# A nanobody against a thioredoxin domain-containing protein from diatoms

Target, a thioredoxin domain-containing protein from Bacillariophyta: MVVPAIKPGEVVHCSSEEDYFEILQLAGDKLVVVDCFAEWCPPCKAIAPVFEAFARQHPQVVFLKVDVDHVPTIKSILSVWAMPTFAFVKHGSKVGSFVGAKESMLKYGIENDGNVGICSSCAIM

Starting nanobody: DVQLQASGGGSVQAGGSLRLSCVASQNISSFYFLGWYRQVPGSQRERVALINSQGIVYAGSVEGRFTISRDNAKNSIYLQMNNLKPEDSAVYYCRAMGRGSYWGQGTQVTVSS

The predicted pose of the binder on its target:
């Protein structure tokens, strides 16, 4: 029943399907970066501080963390098949995603408005 | 202000079919998600189906039996409900969600055994 608040520079924790929809509404035109994690996932834990640091560095971007085992609708909406998955969302639509605890891909996606489908530093499409 | 007008509810016997329609007063292509929810008295509304530009999500209890669709030209969304069960009896609400969240007034579906 608690409506989530978006505070610039802080990671928002999403605990329900409705939280996700409300966060998207509050984000408006802002890029939303979604950290799709599971509690059993060591790489997810390892990259969490990096995600938080990126949130502090990019207050104009909404950083959202979702435990996809507890919110399976979000797993379906974002097509999550492995953890961690980082999804980039604009106006309710996923504009990019990648699998794995990859700091350089996360930075690239944030800086390129979520477009990670073709990563220039990766050289492979 | 967006208005949603739901229709198509009614009474049917188990195994029957109904098609729900929901007409929006504005262009539905601008919303992040469109969907159908249902509510039994004394319970919270539950998601039945969601649709966006990238896909569709169904509640497990209706998958394979219900189909959500949309017609952007008619500003309408639909729910085709096949092989109805008494457990599907509820008030069905359409929802449009984007920068705001909007609900239809609901339409009653009653499935008798």

The site centred on a helical face of the target, where Y20, F21, L24 and I77 offered nonpolar surface. Around them lay the acidic E17, E18 and D29, the polar Q25, T73 and S76, the loop residues H91 and G92, and K94 on a strand. Nanobody residues are numbered sequentially along the chain.

Nothing was tested at the bench: all structures and effects on binding are a model's predictions. Each mutant was made from the best design up to that point, the current lead, and compared with it.

## The helical face and the H91 loop

M97Y replaced a CDR3 methionine that rested against target F21. The mutant ranked far lower, and the starting design stayed. No reliable pose emerged, so the cause was uncertain, but a rigid, bulky phenol may not have fitted where a flexible chain did.

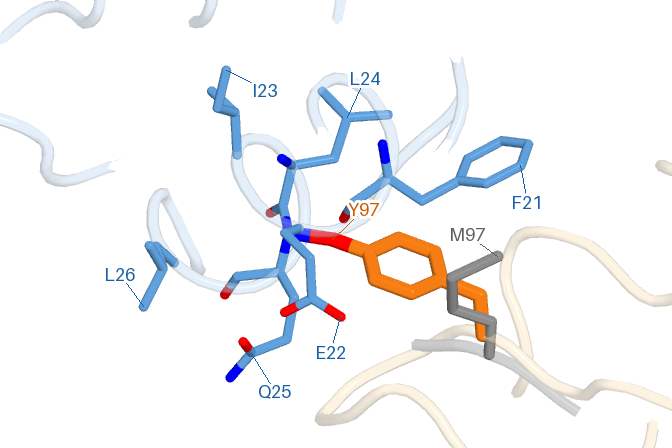
M97Y near target F21, L24 and Q25, with the old side chain gray, the new one orange and target residues blue. Here and below, any dashes link polar atoms that lie close in one sampled model; the text counts only contacts that most of the models share.

Y32A+V57T altered a CDR1 tyrosine that lay against target L24, H91 and G92, and a CDR2 valine that touched target S76. This pair ranked far worse and was dropped. The model could not place the binder with confidence. Removing the ring was a plausible cause, although the more polar T57 may have contributed.

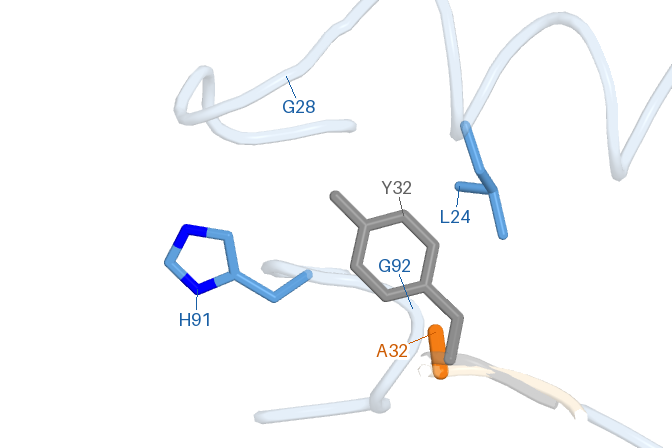
Y32A near target L24, H91 and G92, with the mutant laid onto the earlier design's pose.

S53R put a long, charged side chain on a CDR2 position that only grazed target S93. It was expected to hurt and was not kept. The pose became uncertain, and the contacts offered no explanation.

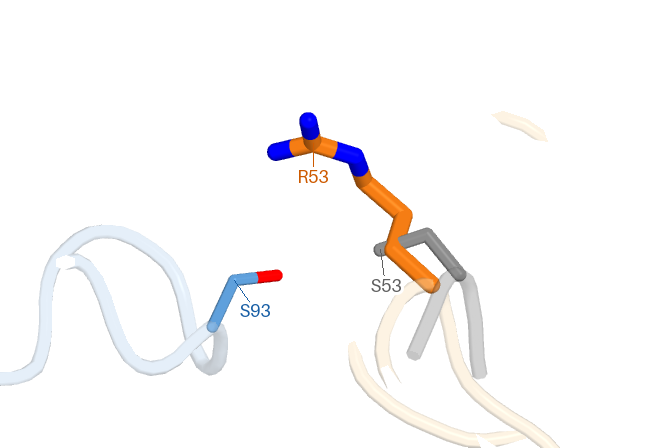
S53R beside target S93.

Y32S changed only the tyrosine covering target L24, H91 and G92. The mutant ranked far below the current lead, again without a dependable pose. With V57 intact, this suggested that the patch needed a large side chain, for which a small hydroxyl-bearing one was no substitute.

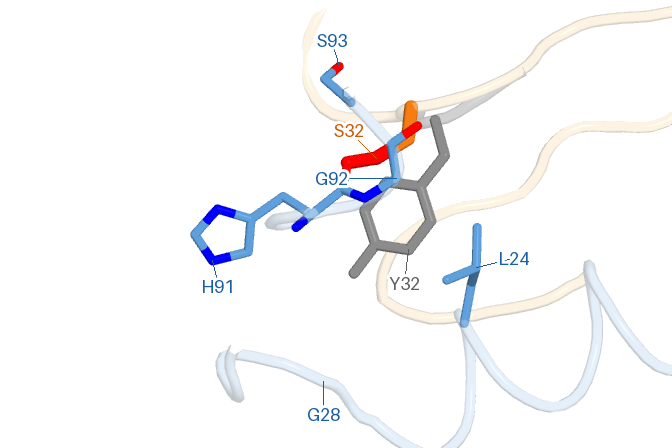
Y32S near target L24, H91 and G92.

## Target Q25 and the CDR loops

G100L+S101T changed adjacent CDR3 residues, both at the fringe of target Q25. The mutant ranked far higher and became the current lead. T101 now hydrogen-bonded to Q25, while L100 still only brushed it. A branched threonine may have held its hydroxyl in place, and replacing glycine may have stiffened the loop; neither mutation was tested alone.

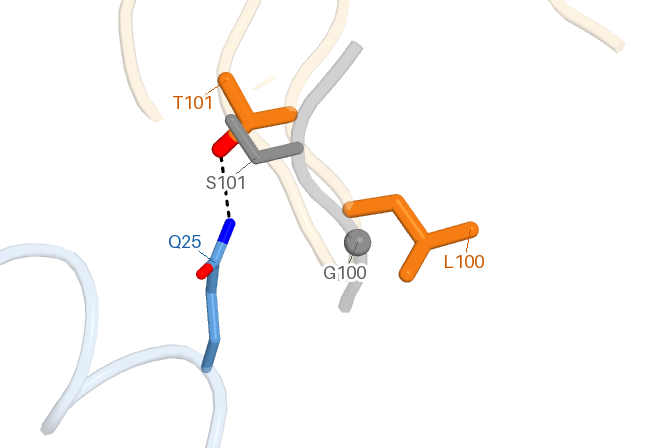
G100L and S101T beside target Q25.

N52R replaced a CDR2 asparagine that had no lasting contact with the target. It ranked worse and was set aside. R52 lay against target E17 and formed a salt bridge with target E18, but the binder sat in a different pose. The new ion pair apparently did not make up for the rearrangement.

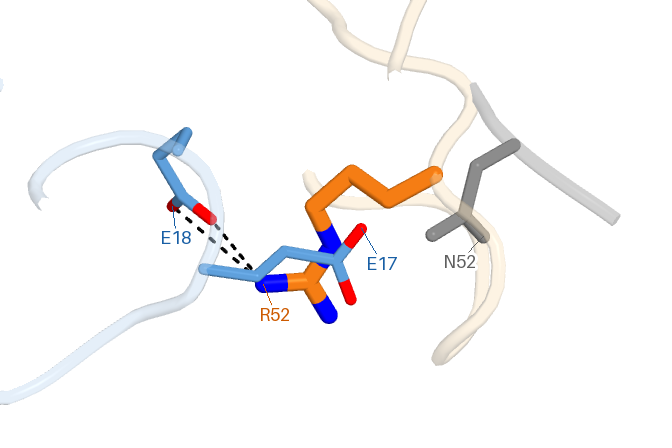
N52R near target E17 and E18, with the old binder laid onto the new pose.

Y32W exchanged the ring over target L24, H91 and G92 for an indole. This was expected to help, and it was carried forward. W32 kept those contacts and extended to target Q25, while binder F33 gained a contact with target G92. The broader ring probably covered the patch more fully, consistent with the poor showing of alanine and serine here.

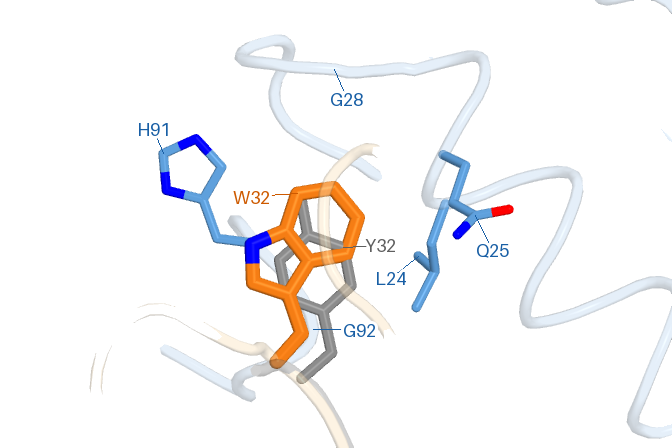
Y32W among target L24, Q25, H91 and G92.

Q54D+M97I changed both flanks of the interface. In CDR2, Q54 had touched target S93 and K94 and hydrogen-bonded to the K94 backbone; M97 had touched target F21 and Q25. The pair ranked better and gave the next lead. D54 formed a salt bridge with K94, and I97 stayed on F21. Binder N52 settled against target I77 and hydrogen-bonded to its backbone, and binder F33 met target Y20. In exchange, binder F33, S53 and V57 let go of target G92, S93 and S76, respectively. Charge pairing and a more compact hydrophobe were both plausible contributors.

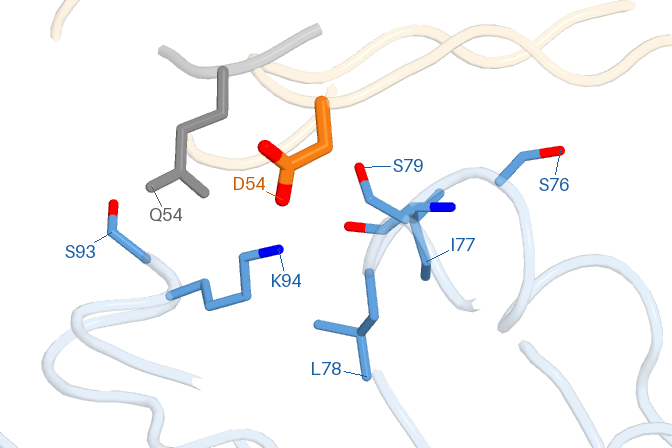
Q54D near target S79, S93 and K94.

W32Y+I97M restored two starting residues. W32 had covered target L24, Q25, H91 and G92, by now with a hydrogen bond to the H91 backbone, and I97 had rested on target F21. The mutant ranked far lower, leaving the lead unchanged. M97 still reached F21, but Y32 lacked the Q25 contact and the hydrogen bond. Binder N52 left target I77, D54 traded its salt bridge for a bond to the target K94 backbone, and S53 bonded to target S93. The reverted residues may thus have helped to seat CDR2 from a distance, though their shares could not be separated.

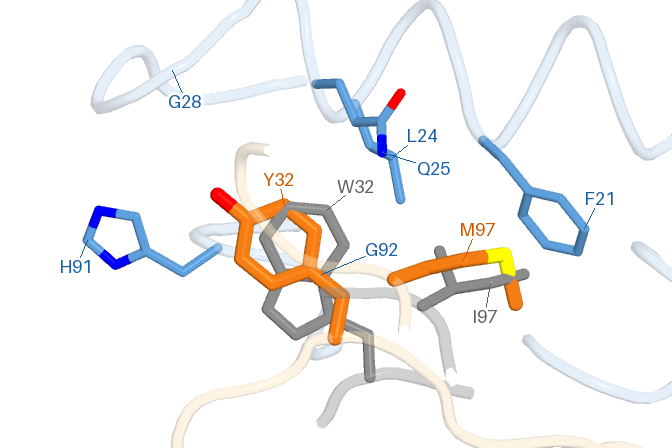
W32Y and I97M near target F21, L24, Q25, H91 and G92.

## Polar contacts at target I77 and Q25

N52L replaced the amide that lay against target I77 and hydrogen-bonded to its backbone. The mutation was expected to hurt and was discarded. Leucine still touched I77 but could not make the bond. The D54 salt bridge also disappeared, as did the contacts of binder F33 with target Y20 and binder V57 with target T73. The amide seemed to position the loop in a way that a similarly sized hydrocarbon could not.

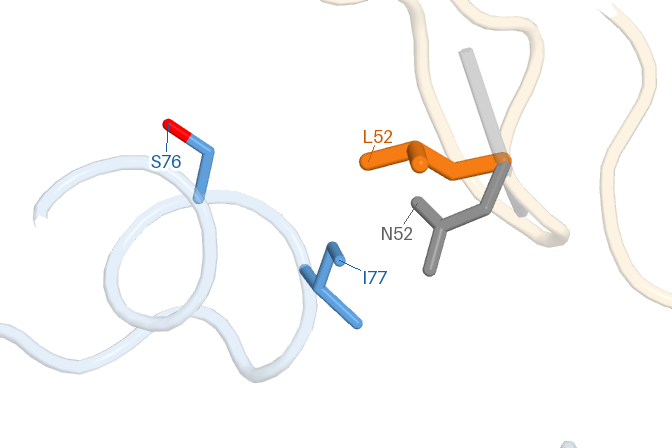
N52L beside target S76 and I77.

T101I removed the hydroxyl that bonded to target Q25 while keeping a branched side chain. It ranked far worse, so threonine stayed. I101 merely leaned on Q25, which took a hydrogen bond from the backbone of binder R99 instead. Binder N52 lost its hold on target I77, and F33 its contact with target Y20. This pointed to the hydroxyl as an important part of what threonine supplied.

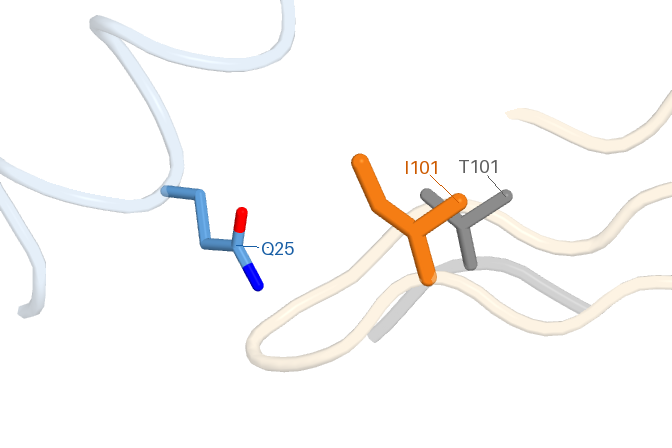
T101I beside target Q25.

## The nonpolar centre around target F21

F33M+D54M replaced the CDR1 ring that spanned target Y20, F21, L24 and I77, along with the aspartate paired with target K94. Together they ranked far below the current lead and were not retained. M33 reached only F21 and I77. M54 touched target I77, S79 and K94 but had no charge to offer, and binder N52 no longer nestled against I77. Reduced coverage of the centre, the missing salt bridge or both could have been responsible.

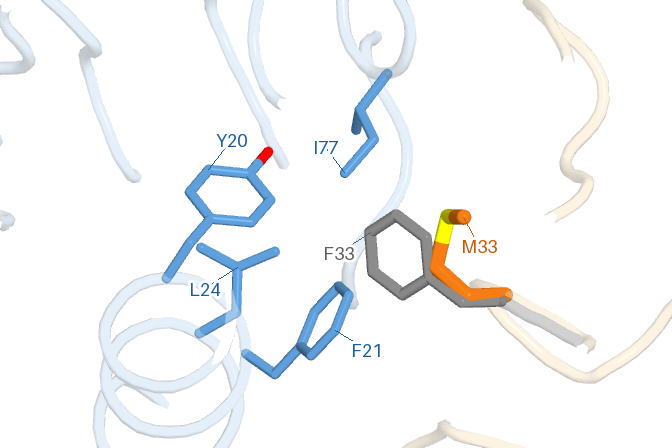
F33M among target Y20, F21, L24 and I77.

L50F+N52L enlarged a CDR2 leucine resting on target F21 and again removed the amide bonded to target I77. The mutant ranked far lower and was abandoned. F50 and L52 still touched F21 and I77, respectively. Binder Y37 and S53 gained hydrogen bonds to target E17 and S93, and V57 met target S76. However, the salt bridges from binder R47 to target E17 and from D54 to target K94 broke, and F33 left target Y20. Since N52L alone had cost less, the ring at position 50 probably added to the penalty, perhaps by crowding.

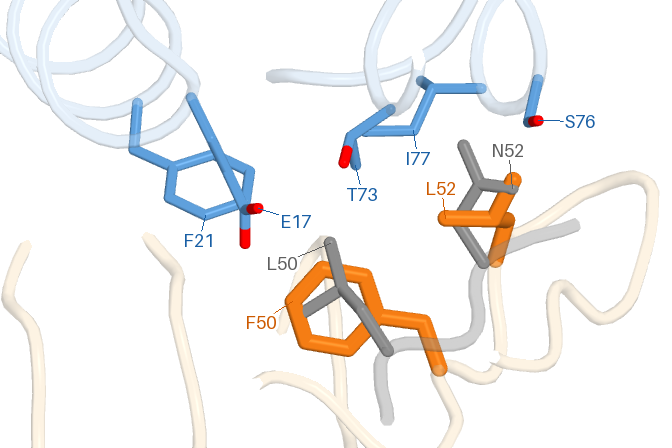
L50F and N52L near target E17, F21, T73, S76 and I77.

L50E+I56F put a charge in place of the leucine on target F21, and a ring in place of a CDR2 isoleucine that skimmed target S76. These mutations were expected to hurt greatly and went no further. No trustworthy pose was found. Burying a carboxylate against F21 would be costly, but an effect of F56 could not be excluded.

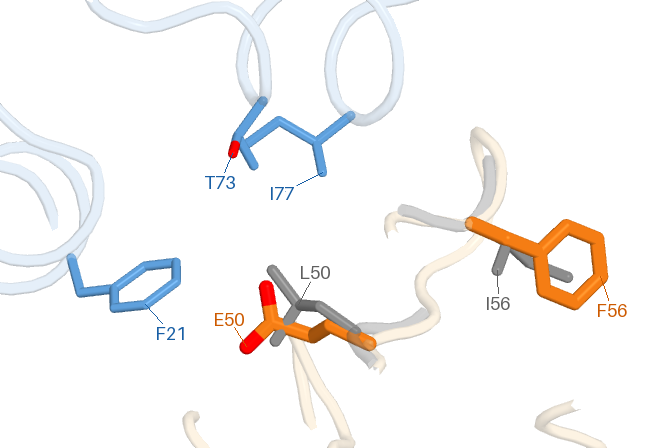
L50E and I56F near target F21, T73 and I77, with the mutant laid onto the earlier design's pose.

## The rim at target D29 and S76

R99K swapped the CDR3 arginine that formed a salt bridge with target D29 for another cation. The ranking was essentially unchanged, and the current lead stood. K99 lost the bridge and only grazed target Q25, suggesting that this peripheral ion pair contributed little.

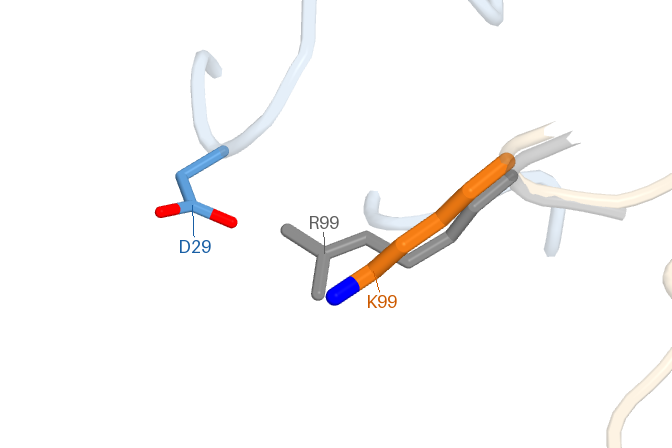
R99K near target D29.

G55S added a small polar side chain where CDR2 passed lightly over target S76. It ranked about level with the lead and was not adopted. S55 hydrogen-bonded to the S76 backbone, but binder N52 lost its contacts with target I77, and the D54 salt bridge opened. The gain and the losses may have cancelled.

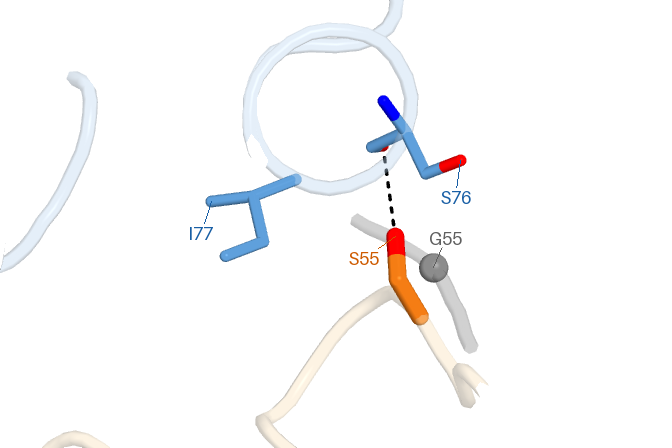
G55S beside target S76 and I77.

## What the target asks of a binder

The best design carried Y32W+Q54D+M97I+G100L+S101T. It ranked far higher than the starting nanobody, and its interface was predicted with confidence.

Final nanobody: DVQLQASGGGSVQAGGSLRLSCVASQNISSFWFLGWYRQVPGSQRERVALINSDGIVYAGSVEGRFTISRDNAKNSIYLQMNNLKPEDSAVYYCRAIGRLTYWGQGTQVTVSS

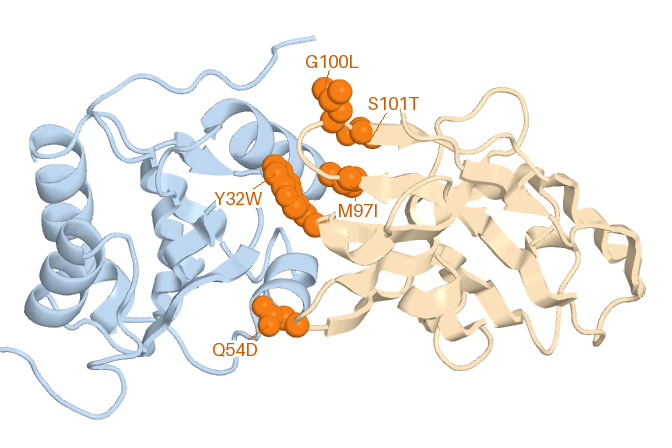
The final complex, with the target pale blue, the binder pale orange and side chains that differ from the start as orange spheres.

The predictions favored a large aromatic at binder position 32, with tryptophan the best of those tried, covering target L24, Q25, H91 and G92. The better designs also kept F33 across target Y20, F21, L24 and I77, and set the aliphatic L50 and I97 against F21.

Around that centre, they favored well-placed polar groups: the T101 hydroxyl at target Q25, the N52 amide at the target I77 backbone and, less certainly, the D54 carboxylate at target K94. Binder R47 and R95 paired with target E17 and E18, but were never mutated.

The models argued against small residues at position 32, tyrosine at 97, arginine at 52 or 53, and purely nonpolar replacements at 52 or 101. A ring or a negative charge at 50 also looked unfavorable, though each was tried only alongside another mutation. A new hydrogen bond or salt bridge brought no predicted gain when it came at the expense of existing contacts.